The target was a DUF6483 family protein from an uncultured Intestinimonas species.

Target sequence: MTQGMEELGRGTLLWKLSREVLGKDSTDYIPTGEHPETDLLFLKLNLLLDRGDFNKAEDMLFEAAEEELPGTLELAVDVYARLNQLPEAALQAGNYSKEEIREGLLDLMEQFGIRL

Starting minibinder sequence: DRIARFAATAGTPDGRMKIGVRISHVQRKLAYAQREFAKTGSEEARREIVEDEEEIAALKRLLQ

Here is the predicted structure of the unmutated complex.
């Protein structure tokens, strides 16, 4: 199935990353204490998402990826999945868009060297 | 300092790829800041435009 990628957009990317790369049946990040710094980042990102600071949340994800913080991909999948569930109007109010979810995911996949 | 971190590995293919990813990300930030400035004239958006443009230029210099 190397064509017909029209709906292989942000939602499909999220589930393929979760199932095929992370080995999970969920897009959720569950803080377990295994990665305490990433658990703390998760809490900070939740606050940012609640405030509608979507671009700042995305910036923190890319910073974590650049610093090679363990668990960042799993955390990113959770954040982008939550953004994907918001209505367009809510994203636009935070100066963001559904189109940016796919672009961000592809960039992070490239950062991590992931090919699906 | 972000630019210094990227510069440390800019001589490698992996380092150059990561610089490219950062440029792509900052270009999207710039586009949103430009749209916000066009709509509102926000001082915050204007400052971000300058900062993002400067970061992109610095990152591109690392790829020369």
């Amino acid at each position: 199935m190397t064509q017909g990628m029209e709906e292989l957009g942000r939602g499909t990317l999220l589930w393929k990353l979760s199932r095929e790369v992370l080995g999970k049946d969920s897009t959720d990040y569950i803080p377990t204490g295994e990665h305490p710094e990433t658990d703390l980042l998760f809490l900070k990102l939740n606050l940012l998402l609640d405030r509608g600071d979507f671009n700042k949340a995305e910036d923190m994800l890319f910073e974590a990826a650049e610093e090679e913080l363990p668990g960042t991909l799993e955390l990113a999948v959770d954040v982008y999945a939550r953004l994907n569930q918001l209505p367009e109007a809510a994203l636009q109010a935070g100066n963001y868009s559904k189109e940016e979810i796919r672009e961000g995911l592809l960039d992070l996949m490239e950062q991590f060297g992931i090919r699906l | 300092d972000r630019i210094a971190r990227f510069a440390a590995t800019a001589g490698t293919p992996d380092g150059r790829m990561k610089i490219g990813v950062r440029i792509s990300h900052v270009q999207r930030k710039l586009a949103y800041a430009q749209r916000e400035f066009a709509k509102t004239g926000s001082e915050e958006a204007r400052r971000e435009i300058v900062e993002d443009e400067e970061e992109i230029a610095a990152l591109k210099r690392l790829l020369q």

All structures and binding effects here were computed rather than measured, and they may be mistaken.

## Step 1: position 28

The sequence with tryptophan in place of the binder's Arg28 was predicted to bind far more loosely. From helix 2, the arginine had rested against the target's Glu103 and formed a salt bridge with Asp107. The variant had no reliable bound pose, plausibly because a bulky, neutral ring could not replace a positive charge beside those acids.

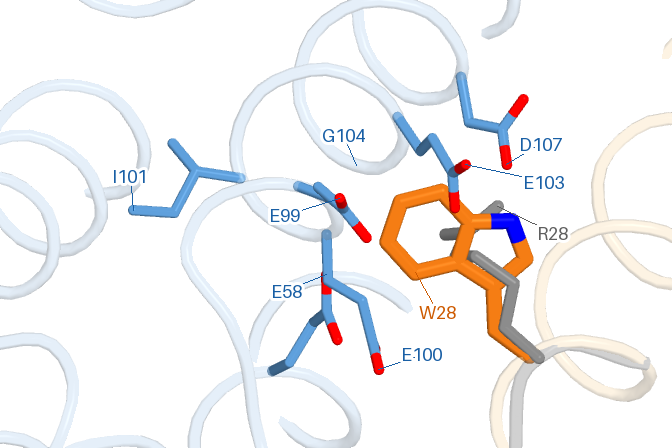
Tryptophan (orange) in place of Arg28 (gray), overlaid on the earlier pose, with target residues including Glu103 and Asp107 in blue. Each close-up shows one of several predicted models, with close polar atoms joined by dashes; only those that persist from model to model count as bonds in the text.

## Step 2: position 29

With phenylalanine in place of Lys29, the binder was expected to associate much less readily. This helix 2 lysine had lain against the target's Asp59 and paired with its charge, which a phenyl ring cannot do. No convincing complex emerged, and the starting sequence remained the working design.

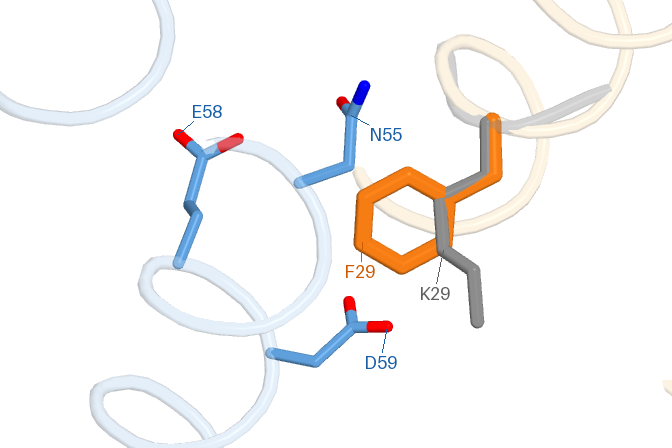
Phenylalanine in place of Lys29, overlaid on the earlier pose beside target Asn55, Glu58 and Asp59.

## Step 3: positions 6 and 33

Asparagine in place of Phe6 and glycine in place of Ala33 were evaluated together, and the prediction was unfavorable. Phe6, on helix 1, had leaned on the target's Glu66, whereas Ala33, on helix 2, had made no lasting target contact. The variant could not be placed with confidence. Losing the ring may have cost packing, and glycine may have loosened the helix, but the two effects could not be separated.

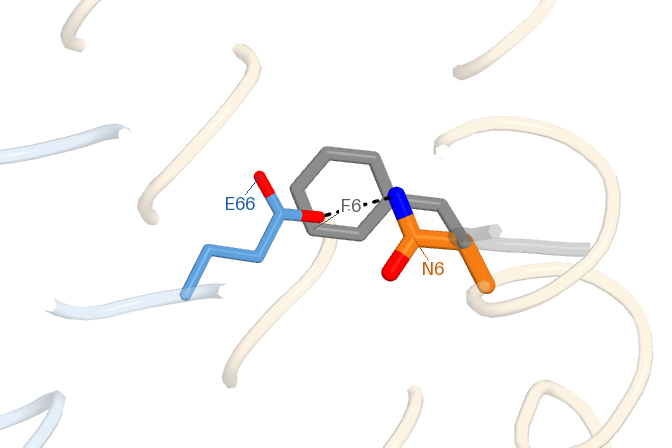
Asparagine in place of Phe6, with target Glu66.

## Step 4: position 17

The sequence carrying arginine in place of Met17 was predicted to bind far more tightly. The methionine, on helix 2, had sat against the target's Glu110 and Gln111. Arginine still touched Glu110 and added hydrogen bonds to the backbone of both residues. Its long side chain ends in hydrogen-bond donors suited to carbonyl oxygens, which probably accounted for the gain. This became the working design.

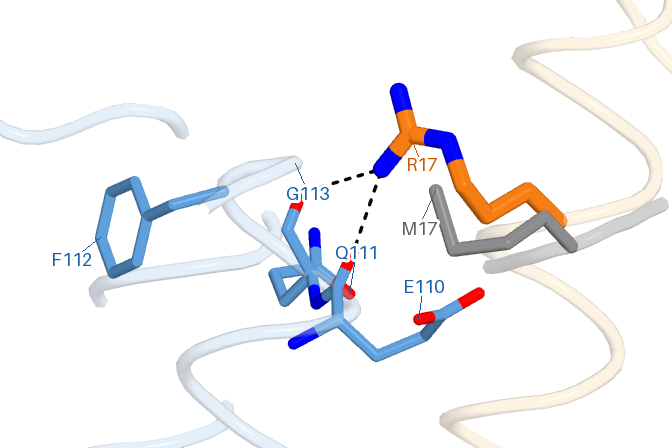
Arginine in place of Met17, with target Glu110, Gln111, Phe112 and Gly113.

## Step 5: position 29

The variant with arginine in place of Lys29 was modelled as associating less readily than the working design. Here the lysine had simply rested on the target's Asp59. Arginine formed salt bridges with target Glu58, Asp59 and Glu100 and hydrogen-bonded to Asn55, while the binder's Val21 gained contact with target Phe62. These richer contacts did not explain the decline, and lysine stayed.

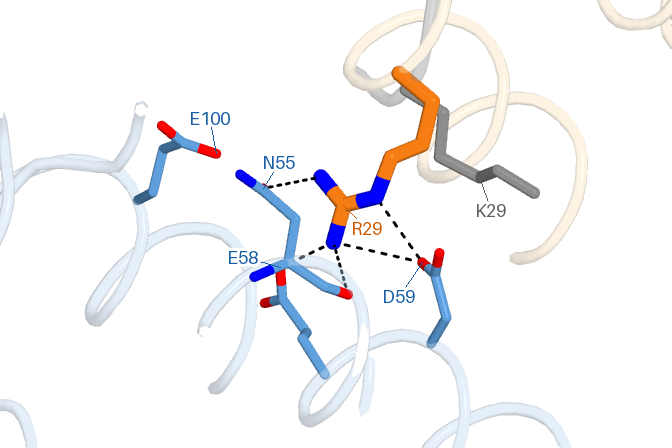
Arginine in place of Lys29, with target Asn55, Glu58, Asp59 and Glu100.

## Step 6: positions 17 and 25

Methionine in place of Arg17 and phenylalanine in place of His25 were tried together, and the computed effect was favorable. The restored methionine touched the target's Gln111 but gave up the backbone hydrogen bonds. Midway along helix 2, phenylalanine lay against target Glu58 and Phe62 as histidine had, without the hydrogen bond to Asp59. Several polar contacts elsewhere shifted too.

This became the working design. It differed from the starting sequence only by Phe25, so that residue accounted for its advantage over the start, perhaps because a nonpolar ring better suited the target's Phe62. Whether restoring methionine helped or hurt alongside Phe25 was not tested.

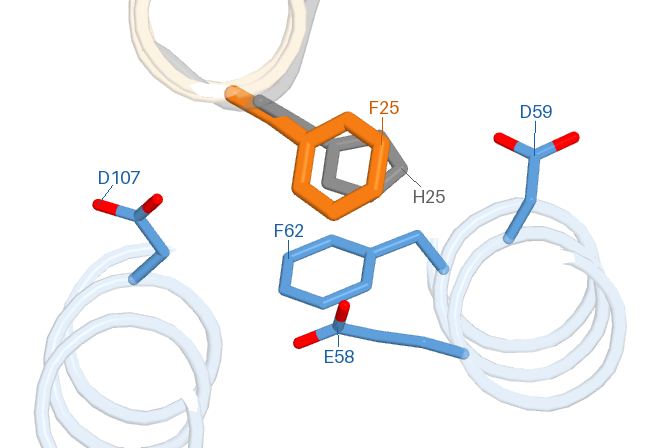
Phenylalanine in place of His25, with target Glu58, Asp59, Phe62 and Asp107.

## Step 7: positions 28 and 36

The sequence with lysine in place of Arg28 and leucine in place of Glu36 was predicted to bind much more loosely. Arg28 had formed salt bridges with the target's Glu103 and Asp107, while Glu36, farther along helix 2, had only grazed target Asn95. No dependable pose was found. Lysine kept the charge but may not have spanned both acids as arginine's broad tip did, although the leucine could also have been responsible.

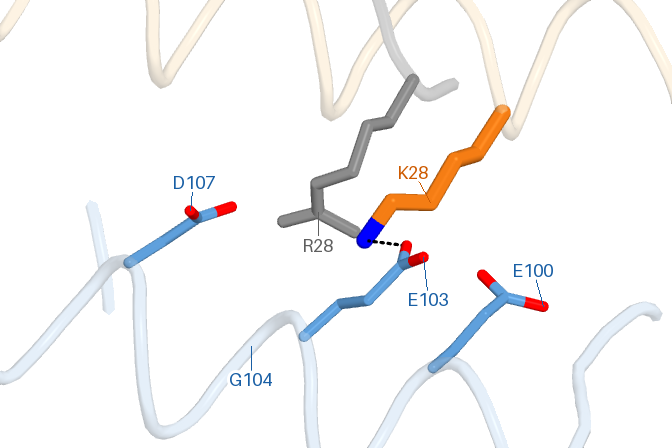
Lysine in place of Arg28, with target Glu100, Glu103, Gly104 and Asp107.

## Step 8: position 29

With tyrosine in place of Lys29, the binder was expected to associate far less readily. In the working design, the lysine had hydrogen-bonded to the target's Asn55 and paired with Glu58 and Glu100. The variant adopted a different pose, its tyrosine lying against target Lys56, Met60 and Glu63 and hydrogen-bonding to the last. As with phenylalanine earlier, an aromatic ring seemed a poor match for the lysine's acidic site.

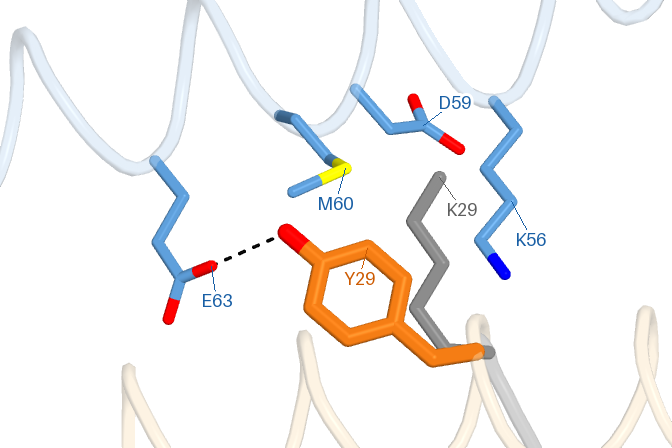
Tyrosine in place of Lys29, with the earlier binder overlaid on the new pose near target Lys56, Asp59, Met60 and Glu63.

## Step 9: positions 6 and 28

Asparagine in place of Phe6 was assessed along with tyrosine in place of Arg28, and the prediction was strongly unfavorable. The pair removed both the ring that lay on the target's Glu66 and the salt bridges to Glu103 and Asp107, leaving the binding mode uncertain. Both positions had figured in earlier losses, so neither substitution could take the blame alone.

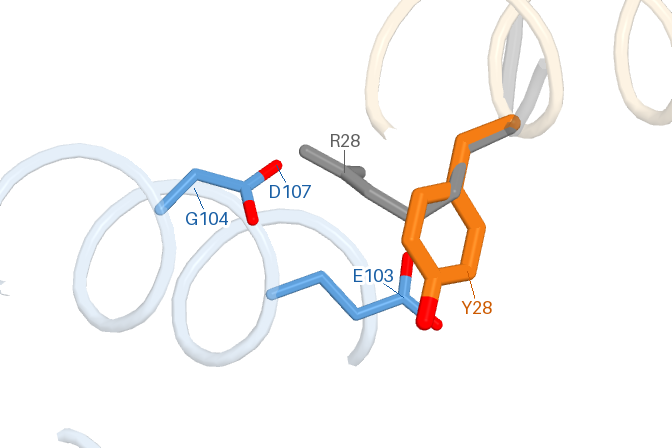
Tyrosine in place of Arg28, overlaid on the earlier pose beside target Glu103, Gly104 and Asp107.

## Step 10: position 25

The sequence containing serine in place of Phe25 was computed to bind far more loosely. The ring had covered the target's Glu58 and Phe62, and without it the binder found no well-defined pose. A small, polar serine presumably could not fill the space that histidine and phenylalanine had both occupied.

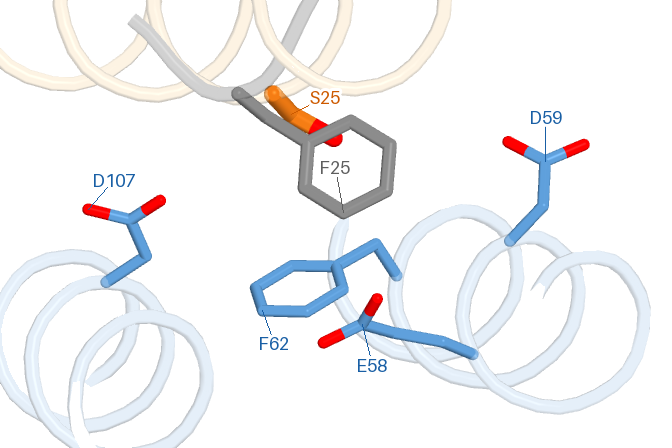
Serine in place of Phe25, with target Glu58, Asp59, Phe62 and Asp107.

## Step 11: position 5

The variant with glutamine in place of Arg5 was predicted to associate much less readily. Arg5 had reached from helix 1 to form salt bridges with the target's Glu63 and Glu67. Glutamine can hydrogen-bond but is shorter and neutral, and the lack of a credible pose suggested that this helix relied on the charge pairing.

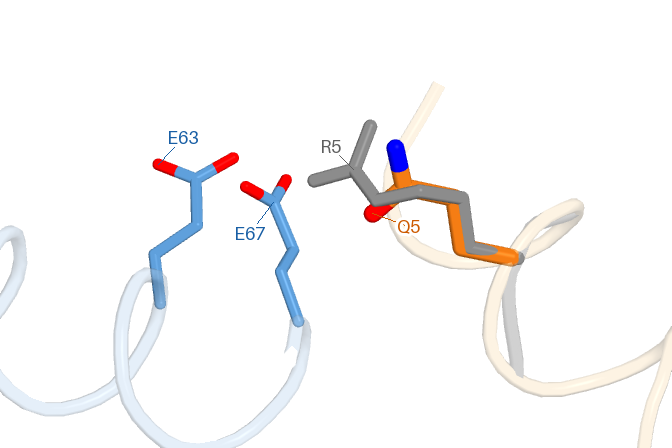
Glutamine in place of Arg5, overlaid on the earlier pose beside target Glu63 and Glu67.

## Step 12: position 18

Glutamine in place of Lys18 was evaluated next, and its modelled effect was strongly unfavorable. Early in helix 2, the lysine had formed a salt bridge with Glu68, in a target loop, and a hydrogen bond to the backbone of target Glu66. The variant could not be positioned reliably, again pointing to the lost positive charge as a likely cause.

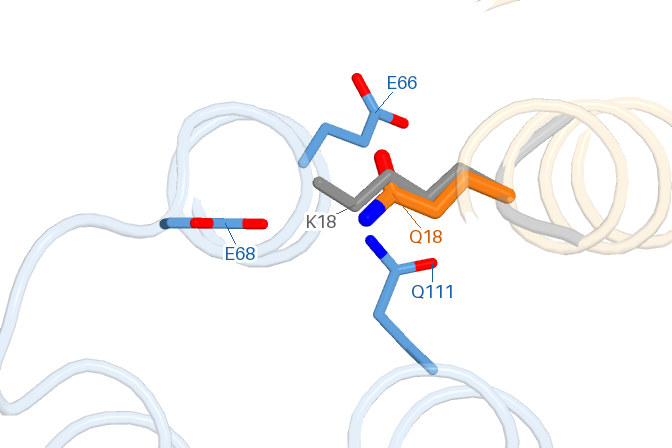
Glutamine in place of Lys18, overlaid on the earlier pose beside target Glu66, Glu68 and Gln111.

## Step 13: position 32

The sequence with glutamine in place of Tyr32 was predicted to bind more loosely. Late in helix 2, the tyrosine had rested on the target's Glu100 and hydrogen-bonded to Glu103. Glutamine still touched Glu100 and made hydrogen bonds to it, to target Asn55 and, through its backbone, to target Asn95, while salt bridges from helix 1 rearranged. The new bonds apparently did not offset what was lost, though the contacts gave no clear reason.

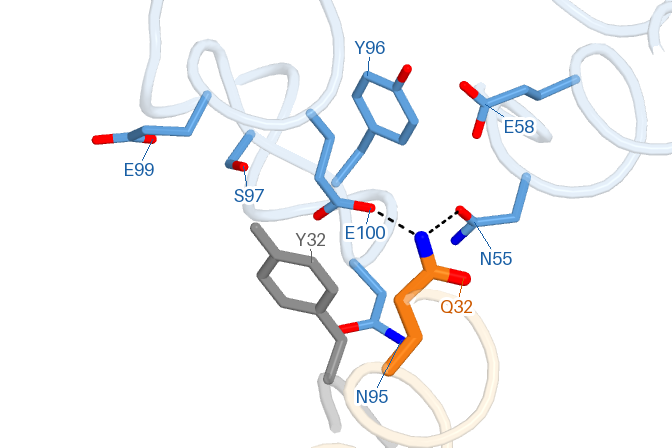
Glutamine in place of Tyr32, with target residues including Asn55, Asn95 and Glu100.

## Step 14: position 32

With arginine in place of Tyr32, the binder was expected to associate more readily than the working design. Arginine formed salt bridges with the target's Glu58 and Glu100, hydrogen-bonded to Asn55 and lay against Asn55 and Tyr96, while its backbone bonded to Asn95. Glutamine had also reached both asparagines, with similar shifts on helix 1, so the benefit probably came from placing a positive charge between the two acids, perhaps helped by the packing against Tyr96. This variant became the working design.

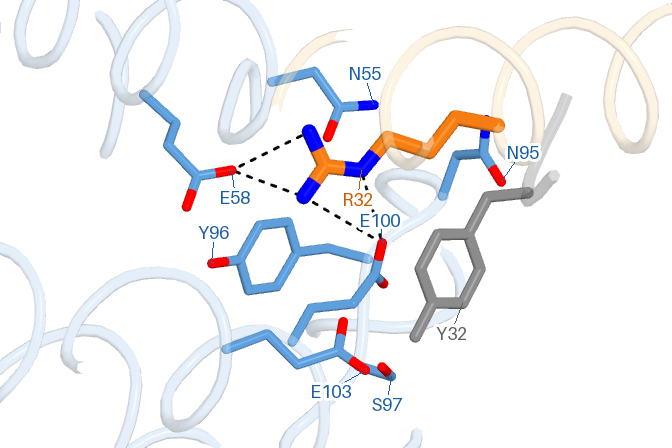
Arginine in place of Tyr32, with target residues including Asn55, Glu58, Asn95, Tyr96 and Glu100.

## Step 15: position 28

Asparagine in place of Arg28 was examined alone, and the prediction was strongly unfavorable. Short and uncharged, asparagine could not reproduce the salt bridges to the target's Glu103 and Asp107, and no trustworthy pose resulted. Every variant lacking Arg28 had fared badly, consistent with a need for both its reach and its charged tip.

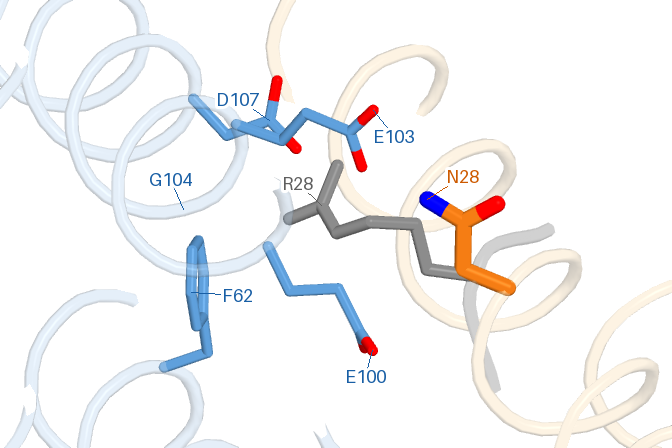
Asparagine in place of Arg28, with target residues including Phe62, Glu103 and Asp107.

## Step 16: position 24

The sequence carrying tyrosine in place of Ser24 was computed to bind much more loosely. This helix 2 serine had hydrogen-bonded to the target's Asp107, whereas tyrosine merely pressed against it. The binder's Met17 and Val21 also lost touch with target Gln111, and its Arg28 traded target Glu103 for Glu58. The large ring may have crowded a close approach and nudged the helix aside.

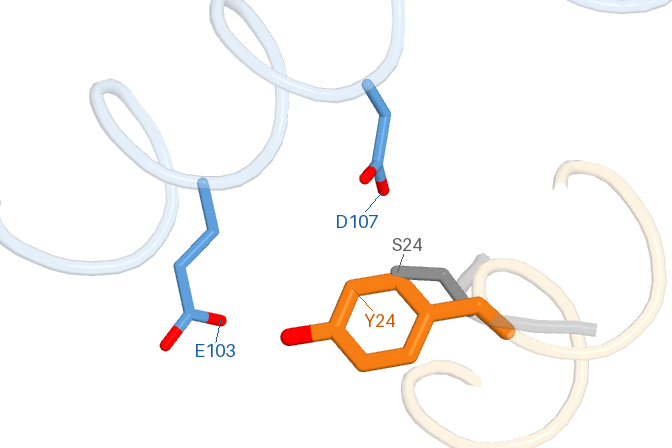
Tyrosine in place of Ser24, with target Glu103 and Asp107.

## Step 17: position 32

The variant with histidine in place of Arg32 was modelled as associating far less readily. Histidine made hydrogen bonds to the target's Asn55 and Glu100 and kept the backbone bond to Asn95, but the salt bridges to Glu58 and Glu100 disappeared. The binder's Arg35 also lost its pairing with target Glu100. Histidine is mostly neutral, so this result, like that for glutamine, suggested that hydrogen bonds could not stand in for charge here.

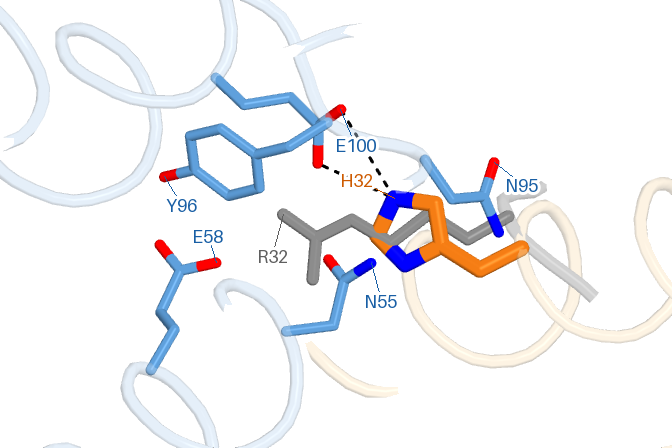
Histidine in place of Arg32, with target Asn55, Glu58, Asn95, Tyr96 and Glu100.

## Step 18: position 22

Threonine in place of Arg22 was assessed, and the computed effect was strongly unfavorable. The arginine had extended from helix 2 to form a salt bridge with the target's Glu66, which threonine scarcely reached. The binder's Met17, Lys18 and Val21 all lost contact with target Gln111, suggesting that the bridge had helped seat this end of the helix.

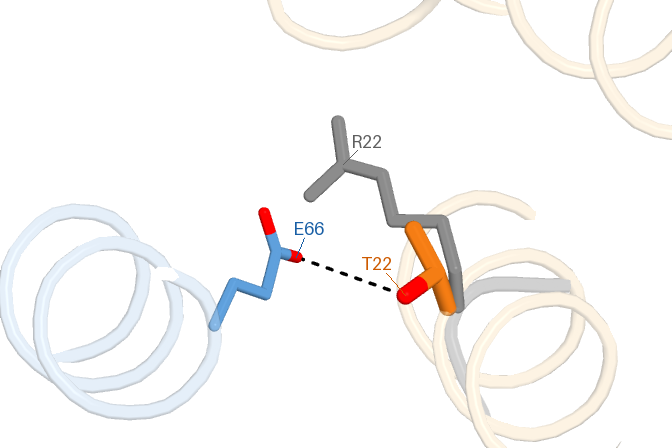
Threonine in place of Arg22, with target Glu66.

## Step 19: position 22

The sequence with histidine in place of Arg22 was predicted to bind far more loosely. Histidine did reach the target's Glu66, lying against it and forming a hydrogen bond, but the salt bridge was gone and the binder's Val21 again left target Gln111. Taken with threonine, this implied that touching the glutamate was not enough without a long, charged side chain. Arg22 stayed.

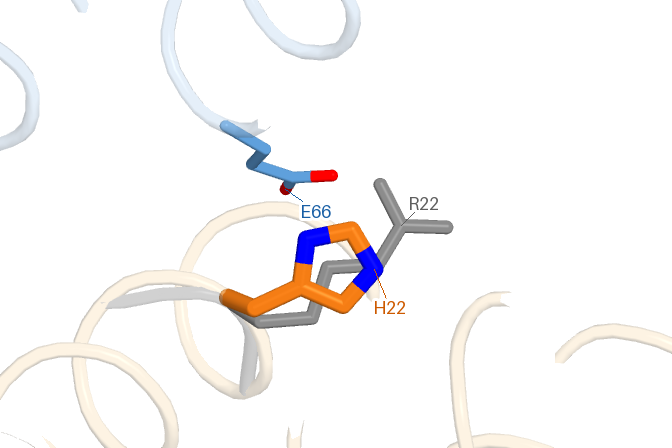
Histidine in place of Arg22, with target Glu66.

## The final design

The best design was the one from step 14, with phenylalanine in place of His25 and arginine in place of Tyr32. It was predicted to bind far better than the starting sequence, and its interface was modelled with confidence.

Final sequence: DRIARFAATAGTPDGRMKIGVRISFVQRKLARAQREFAKTGSEEARREIVEDEEEIAALKRLLQ

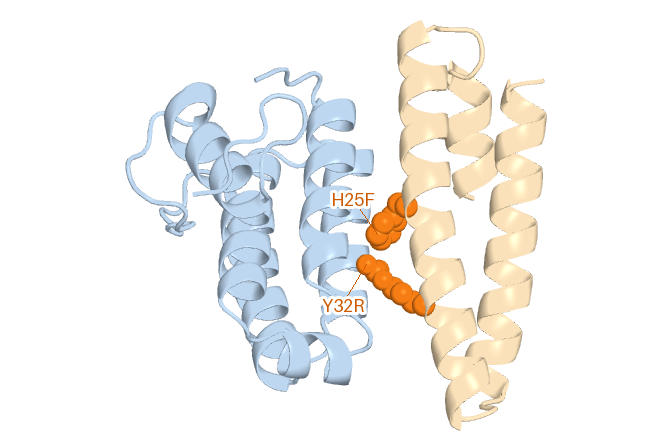
The whole final complex, with the target in pale blue, the binder in pale orange and the substituted Phe25 and Arg32 side chains as orange spheres.

## What the target wanted

Against this acidic surface, the predictions favored an aromatic contact surrounded by long, positively charged side chains. At the centre, the binder's Phe25 lay on target Glu58, Asp59 and Phe62. Along helix 2, the preferred residues were lysine at 18 for target Glu68, arginine at 22 for Glu66, arginine at 28 for Glu103 and Asp107, lysine at 29 for Asp59, and arginine at 32 for Glu58 and Glu100. On helix 1, Arg5 was favored opposite target Glu63 and Glu66.

Position 24 suited a small hydrogen-bonding residue facing target Asp107. At 17, methionine served in the final design, while arginine was strongly favored in the starting sequence but never tried with Phe25. The binder's Arg2, Phe6, Val21 and Arg35 also met the target, though none was tested alone.

The predictions argued against neutralizing the basic positions that were probed, shrinking the ring at 25, or putting aromatic bulk at 24, 28 or 29. Nor did they always reward extra salt bridges, since position 29 favored lysine over the better-connected arginine.